# Single-residue edits in a nanobody designed against bacterial uL18

Target, bacterial large ribosomal subunit protein uL18: MKLNKNKNIIKLLNKKNLPILKVFRSLTNIYSQVIDDKGKVLVSSNSLKLKNVSKNDQAVYVGNDIAEKCLNKKIKQVVFDRGSFRYIGRIKTLADSARSKGLKI

Starting nanobody, numbered sequentially along the chain: DVQLVESGGGLVQPGGSLRLSCAASGDISGINPMGWYRQAPGKQRELVATILSSGPKFYADSVKGRFTISRDNAKNTVYLQMNSLRPEDTAVYYCNADKDLPDGGVEEYWGQGTLVTVSS

The two are predicted to dock like this:
Amino acid sequence: MKLNKNKNIIKLLNKKNLPILKVFRSLTNIYSQVIDDKGKVLVSSNSLKLKNVSKNDQAVYVGNDIAEKCLNKKIKQVVFDRGSFRYIGRIKTLADSARSKGLKI
Amino acid sequence: DVQLVESGGGLVQPGGSLRLSCAASGDISGINPMGWYRQAPGKQRELVATILSSGPKFYADSVKGRFTISRDNAKNTVYLQMNSLRPEDTAVYYCNADKDLPDGGVEEYWGQGTLVTVSS
């Protein structure tokens, strides 16, 4: 994932070394990870067990699941990193679902 | 370890209803999600429904509107209310749960299964 070449926008927004919520999607699945400032994965979620569930509901599931896992580890705020994906569709749905569970993004 | 015990399966006519229960016991801290899978003869096991401990519910497209999953966290029990049953719902229904590990891994647990037969 090396397409974010223009500005250090994630670095600028993450001056307090908050964990980073990374999101990826494929044609059939959506994935998320929360990583610390050293690159360690703190929590993760994906839609692999939900392949006969609608793609929108897969995004809702992953958003709820990753937010709950964060809150259980006392991670209340993250910086969102969508990589090269646009902030629409399943990416937006995931983020909105995580916010609705109380994760500050 | 975690034990999952299903109950509530049986024989029912098309259009009928059944309610499945799955009780979790043992070292149940960190269990989330819980849910139901099914396997018909000669077919692969497939998700039916899953529920997060915080309440959100998710269904396979084939059962939306007919099945309802619910969870009683105090009893560590999940339920599957199955309405408007069809012959193609005939399967062994398995309770499933994940347990998050401290190192970021996940342990997966399965019940023994309960048979649901939908036949006239």

All structures described here, and all gains and losses in binding, are computational estimates rather than measurements.

## Asp100Gln

Asp100Gln was predicted to weaken binding to the target greatly. In the starting design, which served as the first template, Asp100 in CDR3 formed a salt bridge with Lys69 on a target helix. Glutamine can hydrogen bond but has no charge, and the variant could not be placed on the target with confidence. This suggested that the negative charge helped anchor the loop. The edit was not kept.

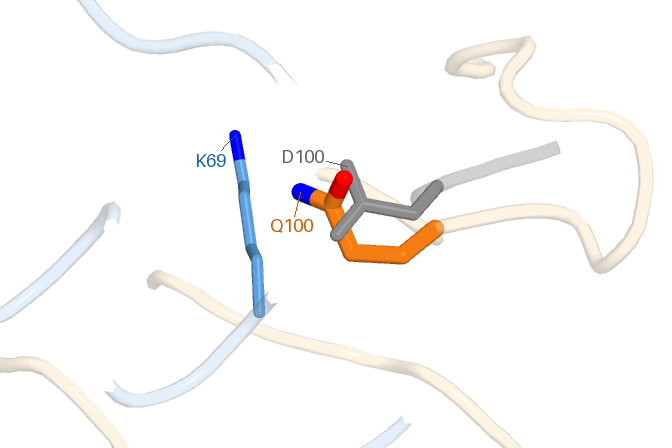
Asp100Gln is overlaid on the template's pose beside target Lys69, with the old side chain in gray, the new one in orange and target residues in blue. Here and below, any dashes link polar atoms that lie close in one sampled model; the text goes by what most predictions agree on, which may be fewer bonds.

## Ser29Phe

The Ser29Phe mutant looked like a large step backward in the predictions. Ser29, in CDR1, had no persistent contact with the target, yet replacing it with phenylalanine left no reliable binding pose. The contacts did not explain this, although a bulky aromatic ring might have disturbed the shape of the loop. Serine was retained.

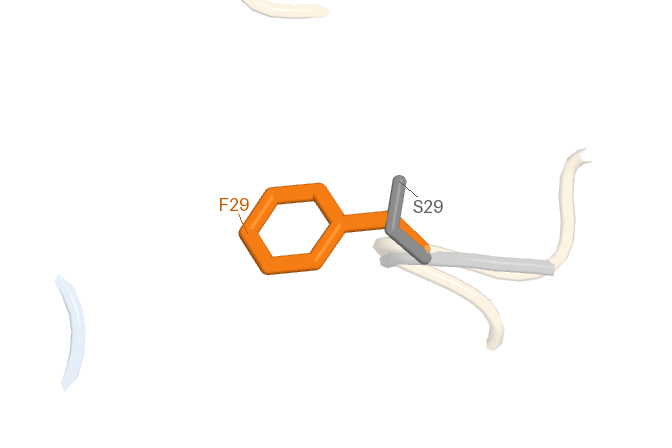
Ser29Phe is overlaid on the template's pose, with no target residue near enough to be drawn.

## Ser53Gly

Predicted binding of the target deteriorated sharply after Ser53Gly. The binder's Ser53, in CDR2, had hydrogen bonded to Glu68 on the target helix, and the glycine variant had no well-defined position on the target. A small hydroxyl is a good partner for a carboxylate, whereas glycine offers no side chain and loosens the backbone. Either change could have contributed, and the edit was dropped.

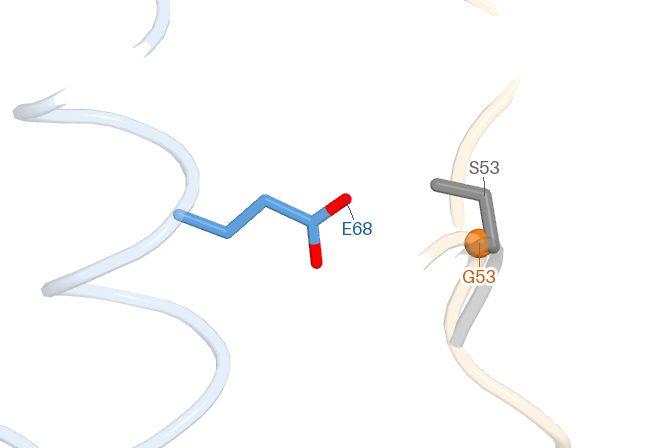
Ser53Gly is overlaid on the template's pose beside target Glu68.

## Pro102Leu

With Pro102Leu, affinity for the target was expected to decrease substantially. Pro102, in CDR3, only grazed target Lys73, but the leucine variant yielded no trustworthy model of the complex. So faint a contact was unlikely to account for the loss. Proline restricts the backbone, and it may have held CDR3 in a shape suited to the target. The template was unchanged.

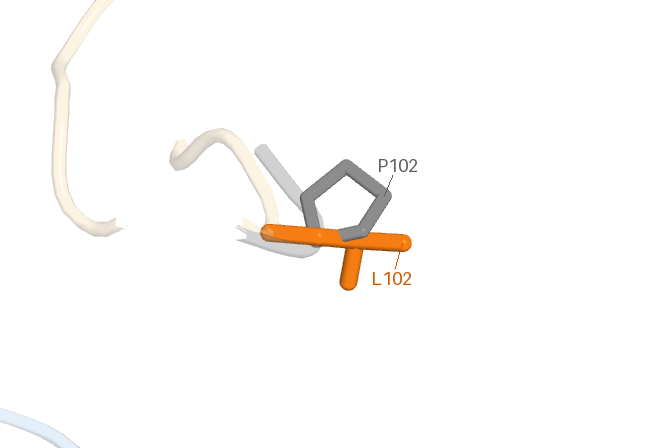
Pro102Leu is overlaid on the template's pose, with no target residue within drawing range.

## Asn32His

Asn32His strengthened predicted binding to the target. Asn32, in CDR1, had hydrogen bonded to target Glu68. Histidine instead hydrogen bonded to target Asp65 and rested against Glu68 and Lys69, while the binder's Phe58 lost its contact with target Asp57. The gain plausibly came from the ring covering more of the helix, since glutamate and lysine have hydrocarbon stems that offer a packing surface beneath their charged tips. This design became the template.

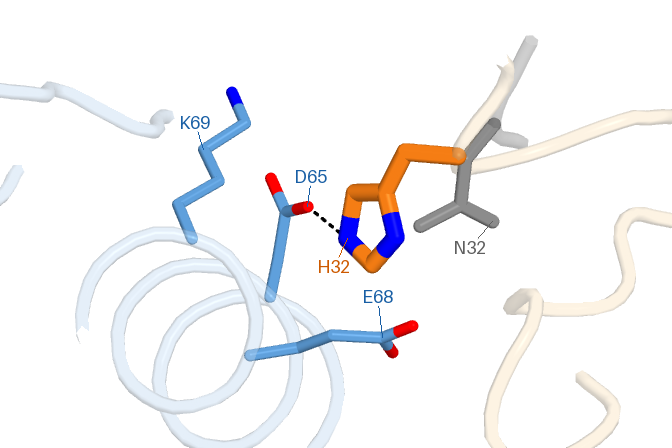
Asn32His is shown with target Asp65, Glu68 and Lys69.

## Pro33Glu

In the models, the Pro33Glu mutant appeared to be a major setback. Pro33, in CDR1, had only lightly touched target Tyr61, and no dependable pose emerged with glutamate. The edit replaced a rigid, nonpolar residue with a flexible, charged one next to an aromatic ring, on a helix that already carried several acidic residues. Either the charge or the added flexibility may have been unfavorable. Proline was kept.

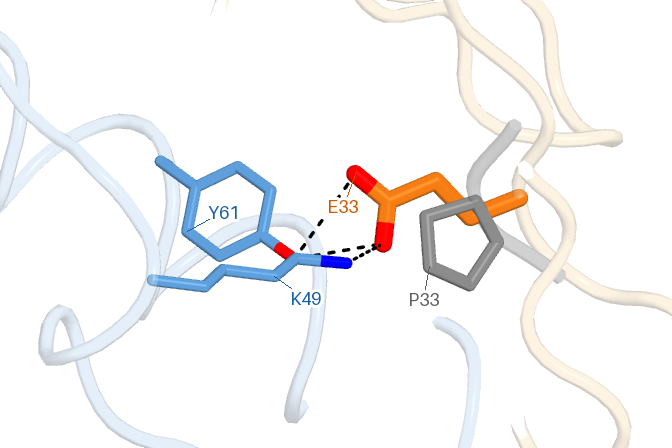
Pro33Glu is shown with target Lys49 and Tyr61.

## His32Phe

Computed binding of the target improved greatly after His32Phe. Phenylalanine gave up the histidine's hydrogen bond to target Asp65, kept the packing against Glu68 and Lys69, and reached along the helix to Asn72. Nonpolar coverage therefore seemed to matter more here than hydrogen bonding.

Other binder contacts shifted as well. Pro33 settled against target Tyr61, Asp100 gained a salt bridge with target Lys73, and the backbone hydrogen bond to Lys73 passed from Pro102 to Leu101. These adjustments may have shared in the gain. The Phe32 design was carried forward as the template.

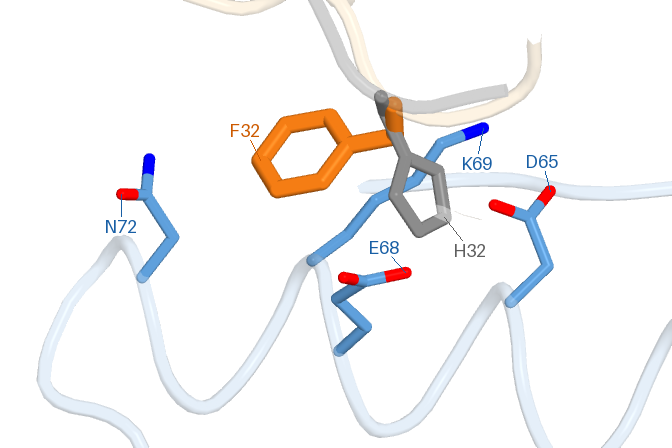
His32Phe is shown with target Asp65, Glu68, Lys69 and Asn72.

## Asp100Gln on the Phe32 template

With Asp100Gln on this template, affinity was predicted to fall steeply. Asp100 now lay against target Lys69 and paired with Lys73, and glutamine again left the binding pose uncertain. The same result with a different salt-bridge partner supported the idea that this lysine-rich end of the helix favored an acidic residue. Aspartate was retained.

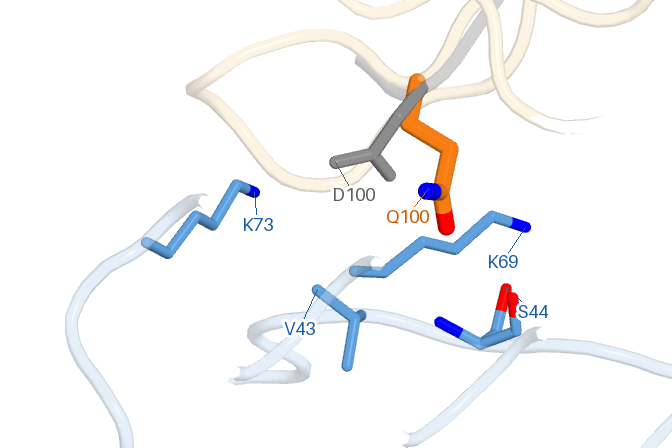
Asp100Gln is overlaid on the template's pose near target Val43, Ser44, Lys69 and Lys73.

## Pro33Glu on the Phe32 template

Pro33Glu was computed to weaken binding severely on this template. Pro33 now packed directly against target Tyr61, and the glutamate variant once more lacked a credible pose. A proline ring sits well against an aromatic side chain, whereas a carboxylate is costly to bury there and might be repelled by nearby target Asp65. The edit was discarded.

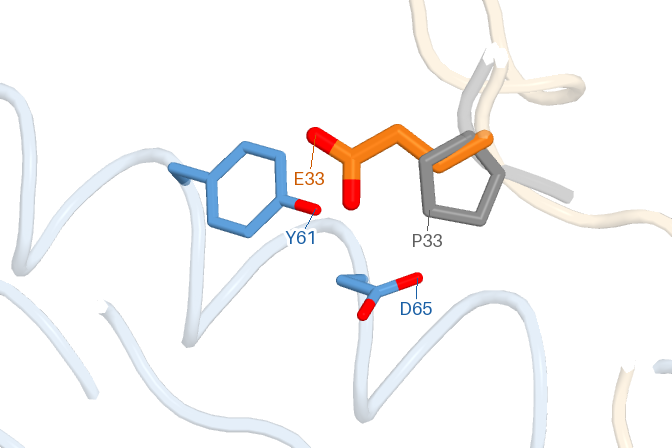
Pro33Glu is overlaid on the template's pose near target Tyr61 and Asp65.

## Phe58Met

The Phe58Met mutant looked much poorer than the template in predicted binding. Phe58, in CDR2, had packed against target Val60 and Tyr61. Methionine kept the Tyr61 contact but exchanged Val60 for target Val53 and Asp57. The binder also lost the packing of Pro33 on Tyr61 and the backbone hydrogen bonds from Leu101 to target Lys73 and from Gly104 to target Ser44. A flexible chain, although hydrophobic, apparently seated the binder less well than a flat aromatic ring. Phe58 stayed.

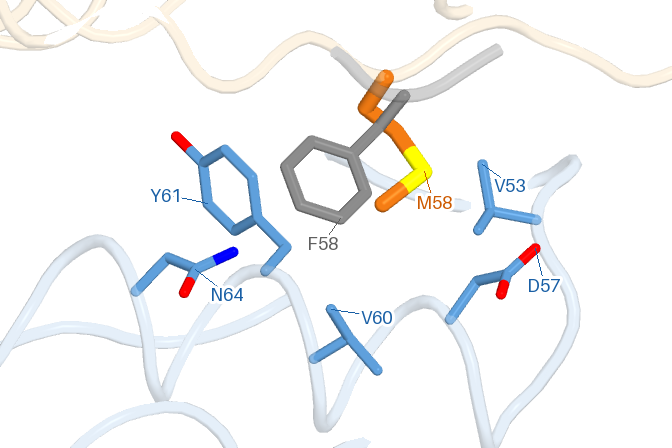
Phe58Met is shown with target Val53, Asp57, Val60, Tyr61 and Asn64.

## Pro102Asp

Modelled binding deteriorated markedly after Pro102Asp. Pro102 had only brushed target Lys40, Val41 and Lys73. Aspartate could in principle pair with those lysines, but no convincing pose was obtained. Since hydrophobic leucine and charged aspartate had both fared badly, loss of the proline's backbone restraint was the simplest shared explanation. The edit was not adopted.

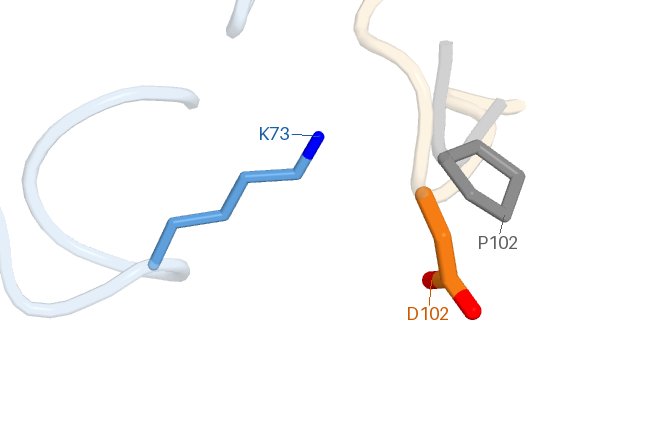
Pro102Asp is overlaid on the template's pose beside target Lys73.

## Ser54Gly

With Ser54Gly, affinity for the target was expected to drop considerably. The binder's Ser54, in CDR2, had made a backbone hydrogen bond to target Glu68. Glycine kept that bond and also reached target Lys101 through its backbone, while the bond between binder Gly104 and target Ser44 disappeared. These modest changes did not readily explain so large a loss. Glycine may have made the CDR2 turn too flexible, and serine was retained.

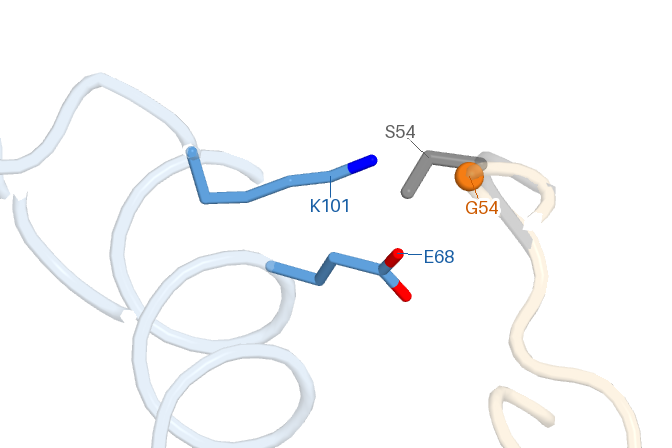
Ser54Gly is shown with target Glu68 and Lys101.

## Phe32Ile

Phe32Ile was predicted to strengthen binding to the target. Isoleucine preserved the packing against target Glu68 and Lys69 but no longer reached Asn72, and the backbone bond between binder Gly104 and target Ser44 was lost. Neither contact, it seemed, was essential, and the contacts alone did not explain the gain. The progression from asparagine through histidine and phenylalanine to isoleucine suggested a preference for a nonpolar side chain, with a compact, branched one perhaps fitting best. The Ile32 design became the template.

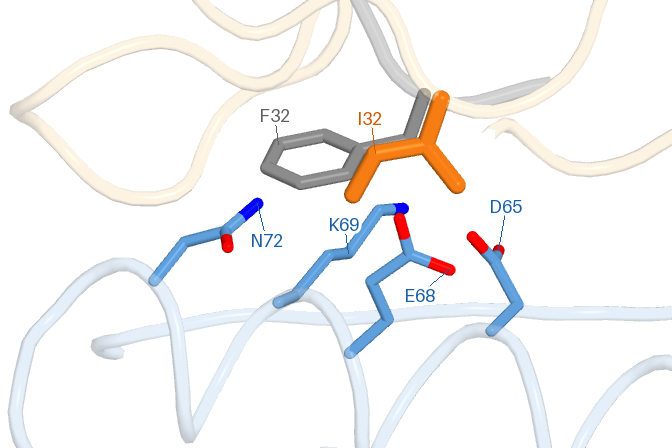
Phe32Ile is shown with target Asp65, Glu68, Lys69 and Asn72.

## Gly104Ser

The Gly104Ser mutant appeared far inferior in the predictions. Gly104, in CDR3, had skimmed target Val41, Leu42, Val43 and Ser44, in and beside a strand, as well as Lys73. Serine made no lasting target contact. Packing was also lost between binder Pro33 and target Tyr61, binder Ser54 and target Lys101, and binder Glu108 and target Lys49. Even a small side chain may have prevented the loop's close approach or altered its backbone shape. Glycine was kept.

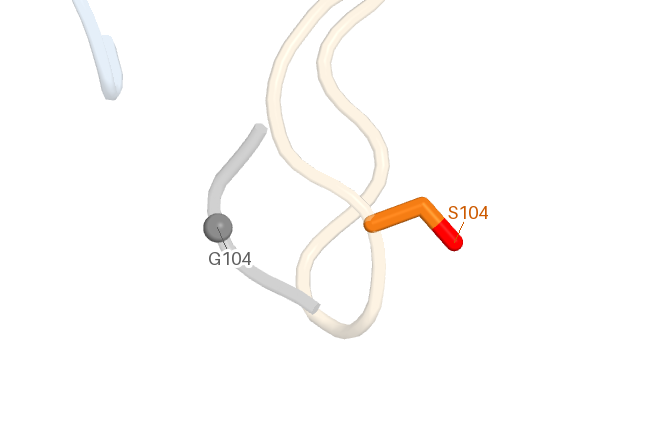
Gly104Ser is shown with the template laid onto the variant's pose and no target residue close enough to be drawn.

## Phe58Pro

Predicted binding worsened greatly after Phe58Pro. Where phenylalanine had covered target Val60 and Tyr61, proline contacted target Leu50, Val53 and Tyr61, and the binder's Pro56 came to rest against Val60 and Tyr61. Meanwhile, Pro33 left Tyr61, and backbone hydrogen bonds were lost from binder Leu47 to target Asn52 and from binder Ser54 to target Glu68. As with methionine, the new hydrophobic contacts evidently did not make up for the aromatic ring, and proline may also have distorted the backbone. The template was unchanged.

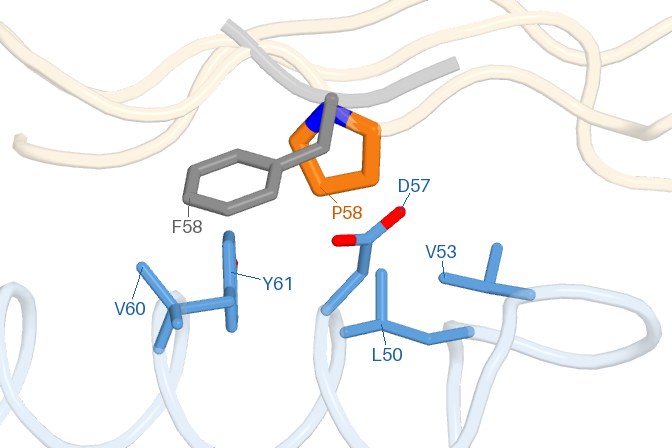
Phe58Pro is shown with target Leu50, Val53, Asp57, Val60 and Tyr61.

## Leu52Asn

With Leu52Asn, affinity was predicted to decrease sharply. Leu52, in CDR2, had packed against target Tyr61, Asn64 and Asp65. Asparagine made only glancing contact with these residues and Glu68, and the packing of binder Pro33 on Tyr61 and binder Ser54 on target Lys101 was lost. Despite its polar residues, this face of the helix seemed better served by a hydrophobic side chain than by an amide of similar size. Leucine was retained.

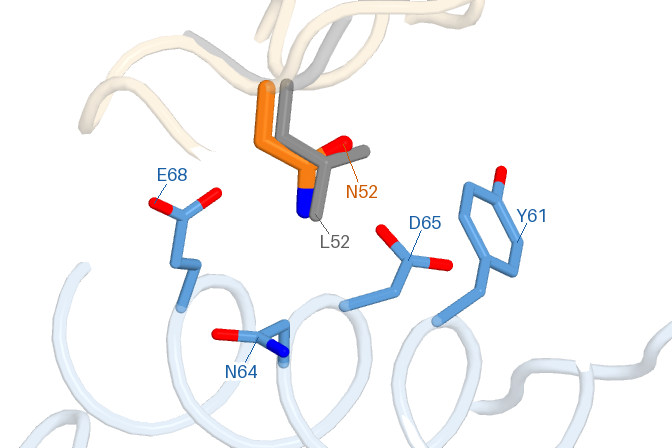
Leu52Asn is shown with target Tyr61, Asn64, Asp65 and Glu68.

## Gly104Leu

Gly104Leu greatly weakened modelled binding to the target. The glycine's light contacts with target Val41 through Ser44 and Lys73 disappeared, leucine formed no stable contact in their place, and binder Pro33 again lost target Tyr61. Small polar serine and larger hydrophobic leucine thus behaved alike, suggesting that the position depended on glycine's minimal size or backbone freedom. The edit was not kept.

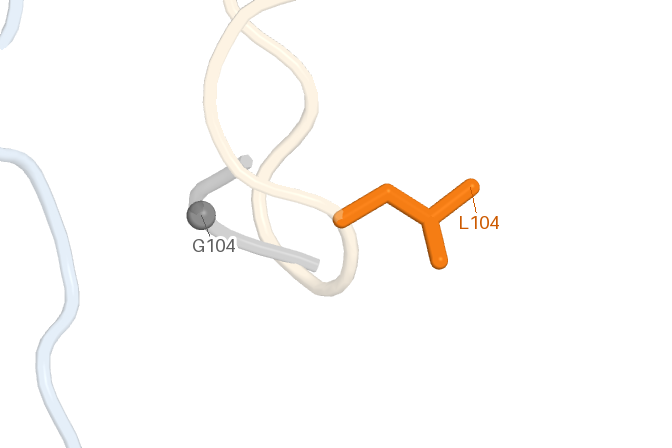
Gly104Leu is shown with the template laid onto the variant's pose and no target residue within drawing range.

## Final design

The best design overall differed from the start only by Asn32Ile, reached by way of histidine and phenylalanine. Its predicted binding was far better than that of the starting nanobody, and its interface was modelled with confidence.

Final nanobody sequence: DVQLVESGGGLVQPGGSLRLSCAASGDISGIIPMGWYRQAPGKQRELVATILSSGPKFYADSVKGRFTISRDNAKNTVYLQMNSLRPEDTAVYYCNADKDLPDGGVEEYWGQGTLVTVSS

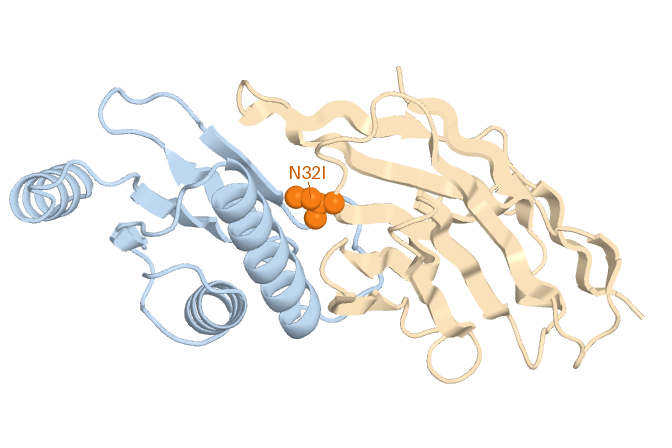
The whole final complex is shown with the target in pale blue, the binder in pale orange and the side chain that differs from the start as orange spheres.

## What the predictions favored against uL18

The predictions favored nonpolar packing along the target helix running from Asp57 to Lys73. Binder position 32 did best with isoleucine against Glu68 and Lys69, while Pro33, Leu52 and an aromatic Phe58 gathered around target Tyr61, joined by Thr50. Polar partners complemented this packing: the binder's Ser53 and Ser54 hydrogen bonded to target Glu68, Ser54 also engaged target Lys101, and acidic Asp100 paired with target Lys73.

Further contacts were present but were never tested by an edit. Binder Tyr37, Asn96, Asp98 and Glu108 surrounded target Lys49, binder Leu47 and Asp61 held the target loop at Leu50 and Asn52, and binder Lys64 formed a salt bridge with target Asp57.

In the binder, the predictions argued against neutralizing Asp100, putting a polar or charged residue at position 33 or 52, removing the ring of Phe58, replacing Ser53 or Ser54 with glycine, and adding bulk at Ser29. They also favored keeping Pro102 and Gly104, which made little direct contact but probably shaped CDR3.